The target, a DUF1850 domain-containing protein from Pseudomonadota: MSGLCAVAAAGLSLLTSSDDFTLAWTHSVEKVEWREDWRVESGRLHLHQASVMGSGAGMEPPPEAVLRNGRWVWHPGIAQDEIVLARSDFTADWRLCVDGVCGELHKEKGQTRLRACP

The starting design, an 83-residue minibinder: MTVEERQKAAEKIVKDLNENPDNPDKVIELLKEYAKEFDGKMKKFLLKQAKYLEKMQKKSAKKARMMIEDAFKLVLIVFIFNL

Computed backbone of the complex, before any changes:
């Protein structure tokens, strides 16, 4: 039914059966953590909350953001069919968090594409 | 531009940057060239990243490469979120 899948050469690969997930990444120089809180709904990926620790490094929070627990928080309200993630070999990479447990994405070369599972 | 259009544009930029992870001069050139195709926040971001990388490459090749890899992610973030 739902959940998050990665697009691979052989088709879709399950990353989590949860409809709620967070993508997090920490800027390698400024050590500012960026978070995207997503939800799978109706076959699409909905970004309902974004947050960032502090400002700078090109990640300036928008004017409507509210400071909570050391993070600027706002609600983008964006829906997409596919998330595209750029991956890092030399620096810190994206982490996938589900129910408060964070782990590394699958090791793959190039960009990683995520979709709602069929 | 719709979110989907901004994402596709960012994907092209990231692909080109990712082909040159150890070449700060080429990355700077690409960022400046792509900035000509956009306006507003996207243009400002691309030019700022080029300026930042110019400064960083004078300090350290390692730091320049770190910034180039961070830029892969920042381009997508800024373009999609229109920050």

The binder laid helix 4 across a site rich in tryptophans, notably target W25, W34 and W94, bordered by target loops carrying S28, V29 and S88 to T91. Binder helix 1 reached target Q80, V84 and R113. All structures, and every verdict on whether binding rose, fell or held, came from computation rather than measurement.

## Candidate 1: K73Y

The binder mutation K73Y caused a large predicted loss against the starting design. The lysine in helix 4 had lain against target W25, A86 and W94 while hydrogen-bonding to S88. The tyrosine variant could not be placed reliably, so one can only infer that a rigid ring is a poor substitute for a flexible chain with a polar tip.

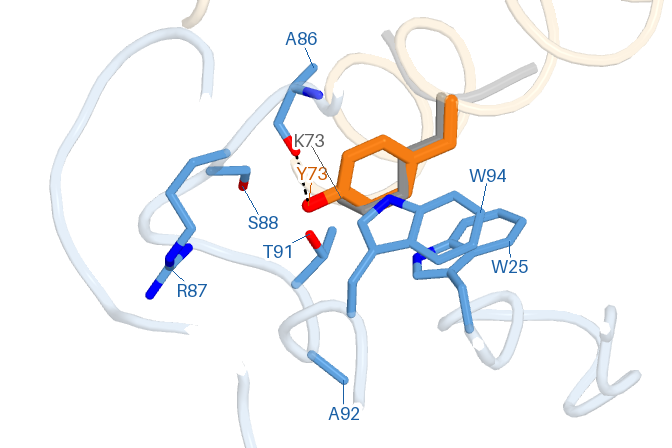
K73Y near target W25, S88 and W94, with the old side chain gray, the new one orange and target residues blue. The close-ups each come from a single predicted structure, whose polar contacts are dashed; the description keeps to bonds found in a majority of the models.

## Candidate 2: K62Y

K62Y left predicted binding unchanged and was not kept. Lysine and tyrosine both rested on target F90 from helix 4, and the aromatic ring offered no evident advantage.

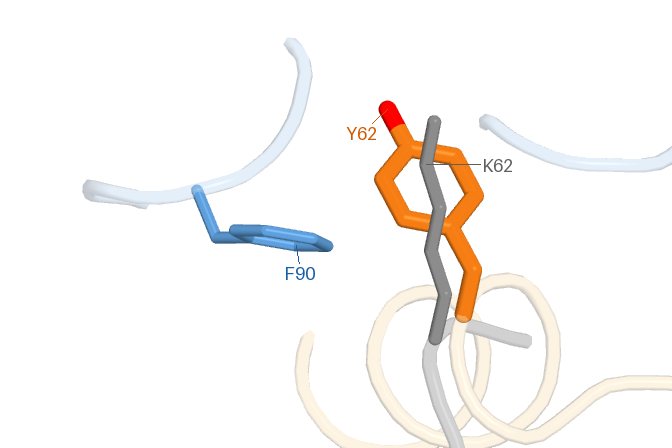
K62Y beside target F90.

## Candidate 3: I77Y

I77Y was predicted to be very harmful. From helix 4, isoleucine had touched target W25, W34 and W94; tyrosine kept only W34 and reached M59 and W74 instead. Binder Q7 and E69 also lost hydrogen bonds, suggesting that the larger side chain shifted the surrounding interface.

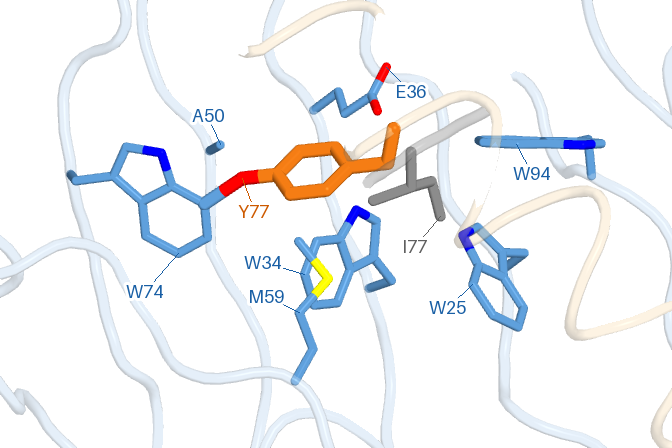
I77Y among target W25, W34, M59, W74 and W94.

## Candidate 4: M66E

M66E made no real difference to predicted binding, so the start remained the running best. The helix 4 methionine had bridged two target loops, touching S28 and V29 in one and F90 and T91 in the other. Glutamate held only the second pair, apparently without net cost.

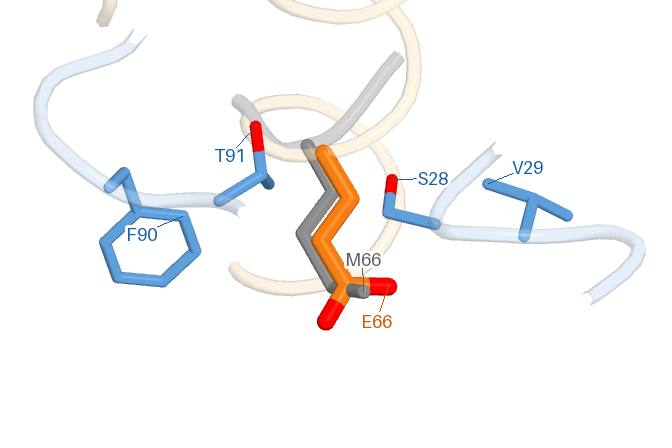
M66E with target S28, V29, F90 and T91.

## Candidate 5: F81L

F81L improved predicted binding and became the running best. At the end of helix 4, leucine retained the phenylalanine's contacts with target W34, L47 and P76 but no longer touched E36. A smaller hydrophobic group may sit more comfortably beside that acid. Binder K73 also gained contact with target D93.

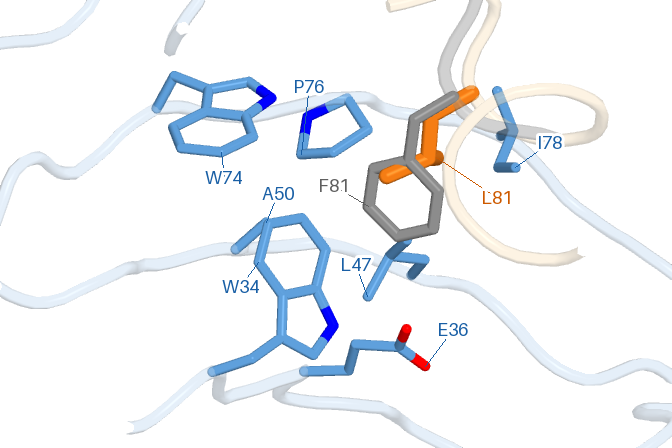
F81L near target W34, E36, L47 and P76.

## Candidate 6: I77V

With I77V, predicted binding was reduced. Valine, one carbon smaller, still met target W34 and W94 but fell short of W25 and M59, and binder K73 lost a salt bridge to target D93. Taken with the tyrosine result, this suggested a space closely matched to isoleucine.

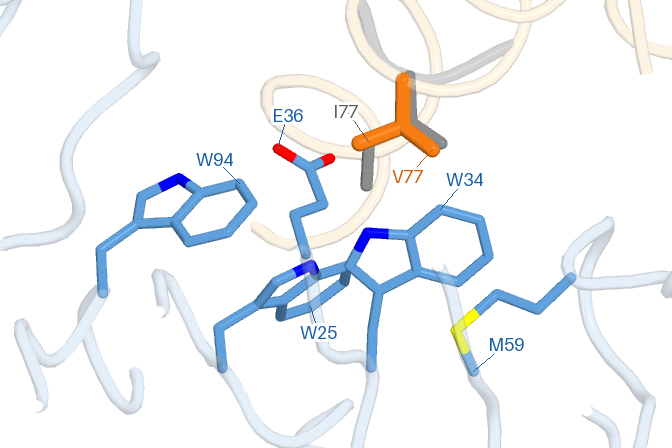
I77V among target W25, W34, M59 and W94.

## Candidate 7: N18Q

N18Q brought a predicted gain and was carried forward with F81L. The asparagine in helix 1 had no lasting contact with the target, whereas glutamine touched target G110 and hydrogen-bonded to its backbone. The extra methylene probably put the amide within reach.

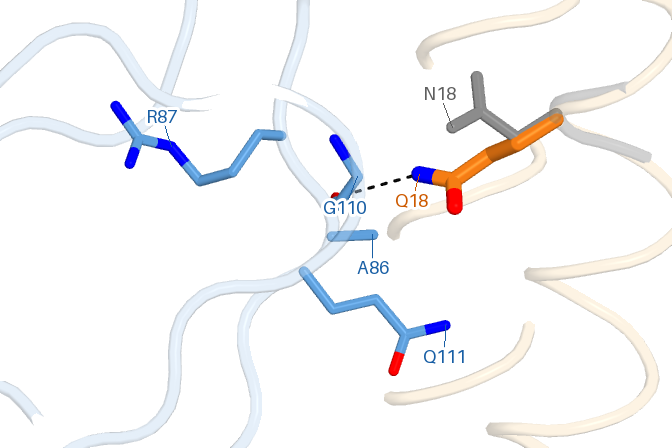
N18Q near target G110 and Q111.

## Candidate 8: M67A+I80V

M67A+I80V was expected to help, and both helix 4 mutations joined the running best. Alanine largely gave up the methionine's contact with target V29, while residue 80 only grazed target I78 and Q80 before and after. Helix 1 engaged more closely, with binder V3 meeting target I78 and Q80, and binder Q7 bonding to the backbone of target E82. Trimming may have let the binder settle, but neither mutation was tested alone.

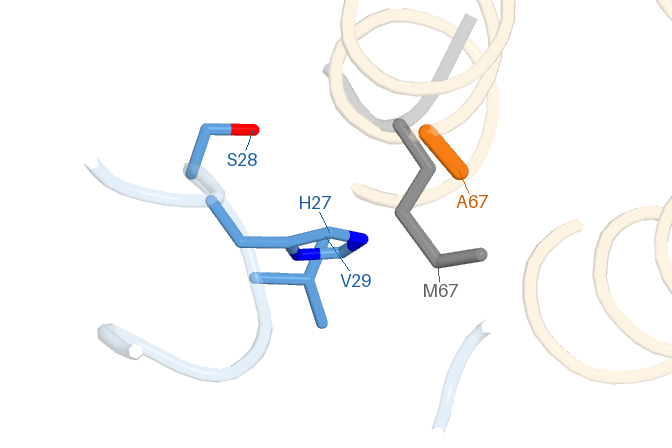
M67A beside target H27, S28 and V29.

## Candidate 9: L83G

L83G was predicted to be harmless, though it was not adopted. The binder's terminal leucine had leaned on target W34, P62 and W74, and glycine held none of them. That packing at the chain's end seemed to contribute little.

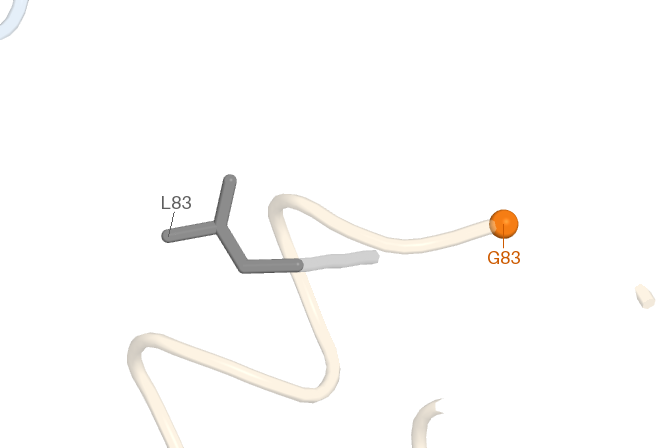
L83G, with the old binder laid onto the new pose and no target residue close enough to draw.

## Candidate 10: Q7M+L81W

Q7M+L81W sharply reduced predicted binding. Methionine stayed against target V84 but lacked the glutamine's hydrogen bonds to target Q80 and the E82 backbone. Tryptophan added target E36, A50 and W74 to the leucine's contacts, while binder V3 lost its hold. Missing hydrogen bonds, crowding at position 81 or both could have been responsible.

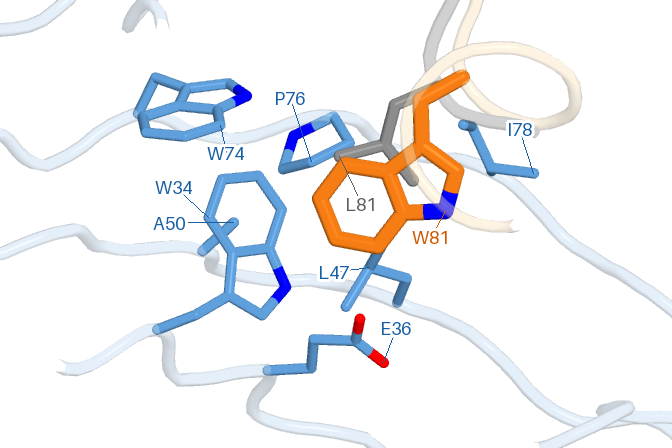
L81W among target W34, E36, L47, A50 and W74.

## Candidate 11: M66I

M66I gave a predicted loss. Isoleucine kept target F90 and T91 but lost S28 and V29, including a backbone hydrogen bond to S28. Glutamate had shed the same packing harmlessly in an earlier background, so that alone was a poor explanation. Here binder Y52 also left target H27 and E30, hinting that a β-branched residue disturbed the helix or its neighbors.

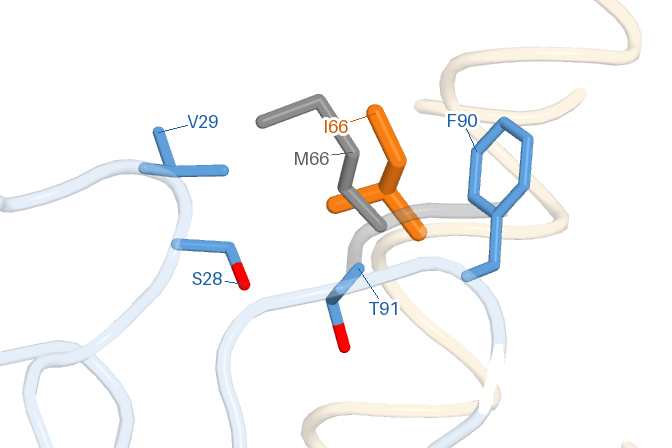
M66I with target S28, V29, F90 and T91.

## Candidate 12: Q18I+L74I

Q18I+L74I was expected to hurt. Binder I18 still touched target G110 but had no amide to bond with its backbone. In helix 4, I74 kept target W25 and M59 and added G58, while binder Q49 and Y52 lost target A57. Either the missing hydrogen bond or the altered packing could account for the result.

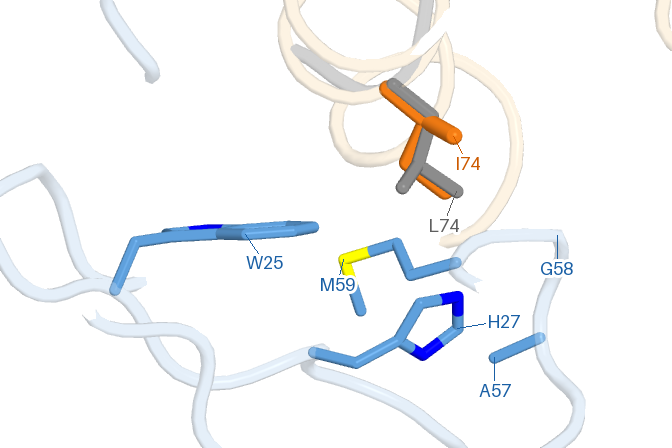
L74I near target W25, A57, G58 and M59.

## Candidate 13: E11I

Predicted binding held steady with E11I, which was set aside. Isoleucine preserved the contact with target V84 and the backbone hydrogen bond to target Q111. The glutamate's salt bridge to target R113 was either dispensable or offset by a new bond from binder Q18 to target Q111.

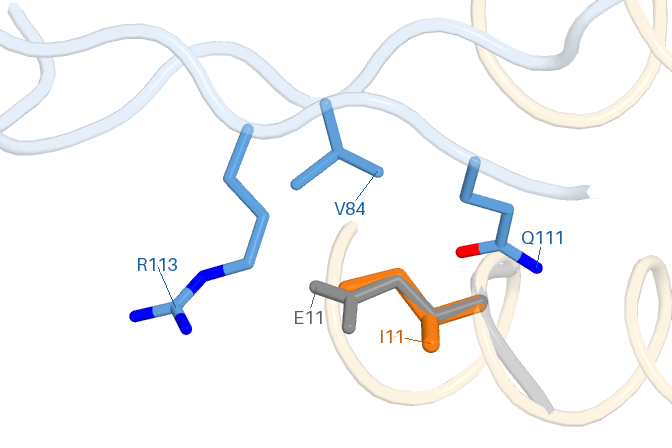
E11I beside target V84, Q111 and R113.

## Candidate 14: K63L

K63L produced neither a predicted gain nor a loss, and the running best stood. Leucine in helix 4 settled against target V29, which lysine had only brushed, but extra hydrophobic contact there appeared to be worth little.

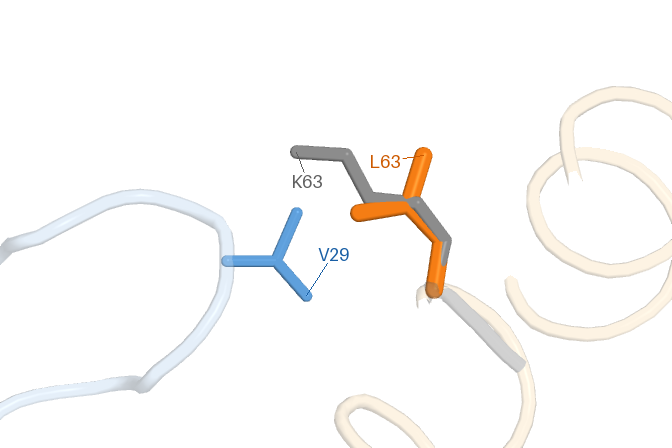
K63L beside target V29.

## Candidate 15: E11K+L81R

E11K+L81R was neutral for predicted binding and was not retained. Lysine lost the salt bridge to target R113 but stayed on V84 and Q111. Arginine left target W34 and L47 for W38, a salt bridge with E36 and a hydrogen bond to the V84 backbone. Each mutation may have been tolerated, or their effects may have cancelled.

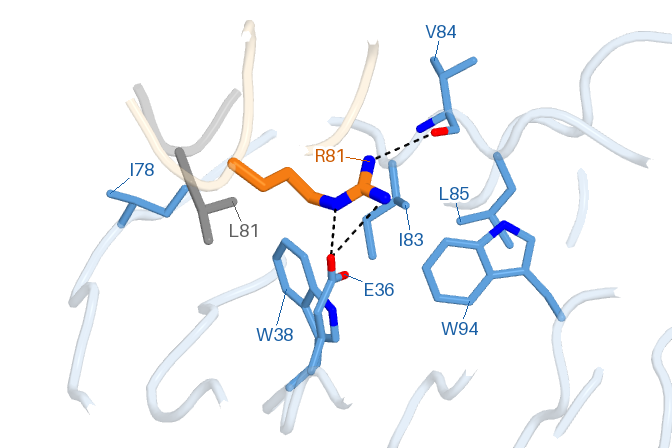
L81R near target E36, W38 and V84.

## Candidate 16: E69I

E69I was predicted to be harmful. The helix 4 glutamate had hydrogen-bonded to the target backbone at D89, F90 and T91, and to the T91 side chain. Isoleucine lay against the same loop without those bonds, whose value presumably outweighed any repulsion between the glutamate and target D89.

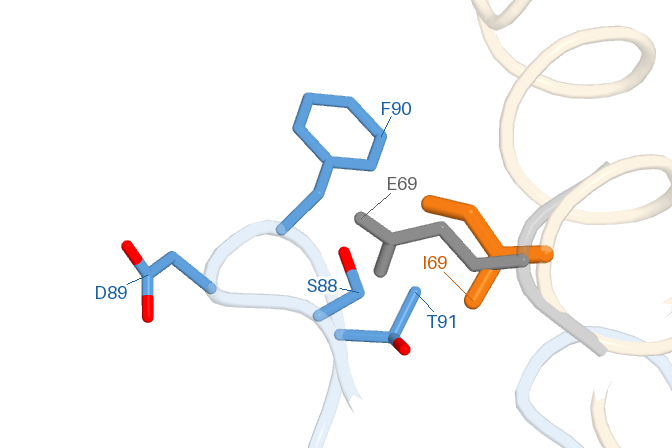
E69I against target S88, D89, F90 and T91.

## Candidate 17: K62I

K62I left predicted binding much as it was and was not taken forward. Isoleucine touched target F90 as lysine and tyrosine had, suggesting that this contact is undemanding about shape.

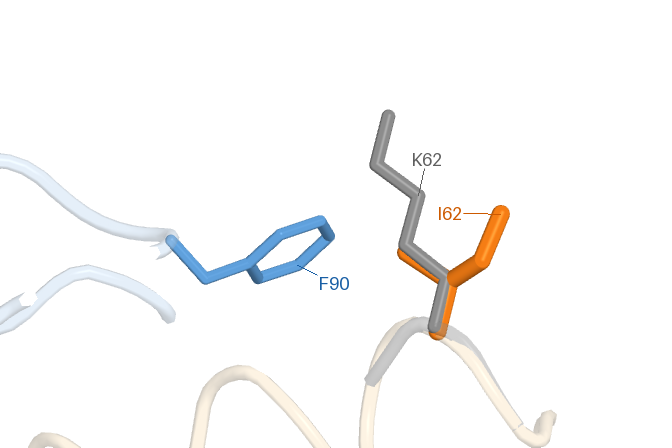
K62I beside target F90.

## The overall best and what the target wants

Candidate 8 was the best overall, carrying N18Q+M67A+I80V+F81L. Its interface was confidently modelled, and its predicted binding was far better than that of the start.

Its sequence: MTVEERQKAAEKIVKDLQENPDNPDKVIELLKEYAKEFDGKMKKFLLKQAKYLEKMQKKSAKKARMAIEDAFKLVLIVFVLNL

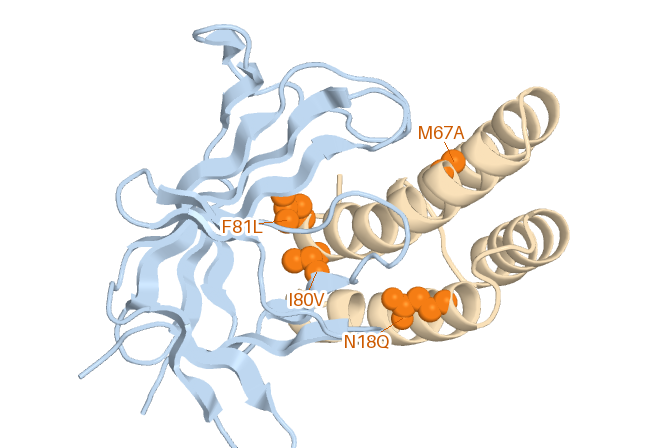
The final complex, with the target pale blue, the binder pale orange and side chains that differ from the start as orange spheres.

The predictions favored a helix 4 that combined close hydrophobic fit with well-placed polar groups: isoleucine at 77 among the target's tryptophans, lysine at 73 running past them to target S88 and D93, and glutamate at 69 holding the target's D89 to T91 backbone. Binder D70 bonded to target H27 and S28, though it was never varied. Leucine was preferred to phenylalanine at 81, and the smaller A67 and V80 were favored as a pair. On helix 1, the predictions favored glutamine at 18, within reach of target G110.

Binder positions 11, 62, 63 and 83 tolerated the replacements tried. The predictions argued against tyrosine at 73 or 77, valine at 77, isoleucine at 66 or 69, and the pairs Q7M+L81W and Q18I+L74I, each of which removed a hydrogen-bonding glutamine while reshaping a hydrophobic contact.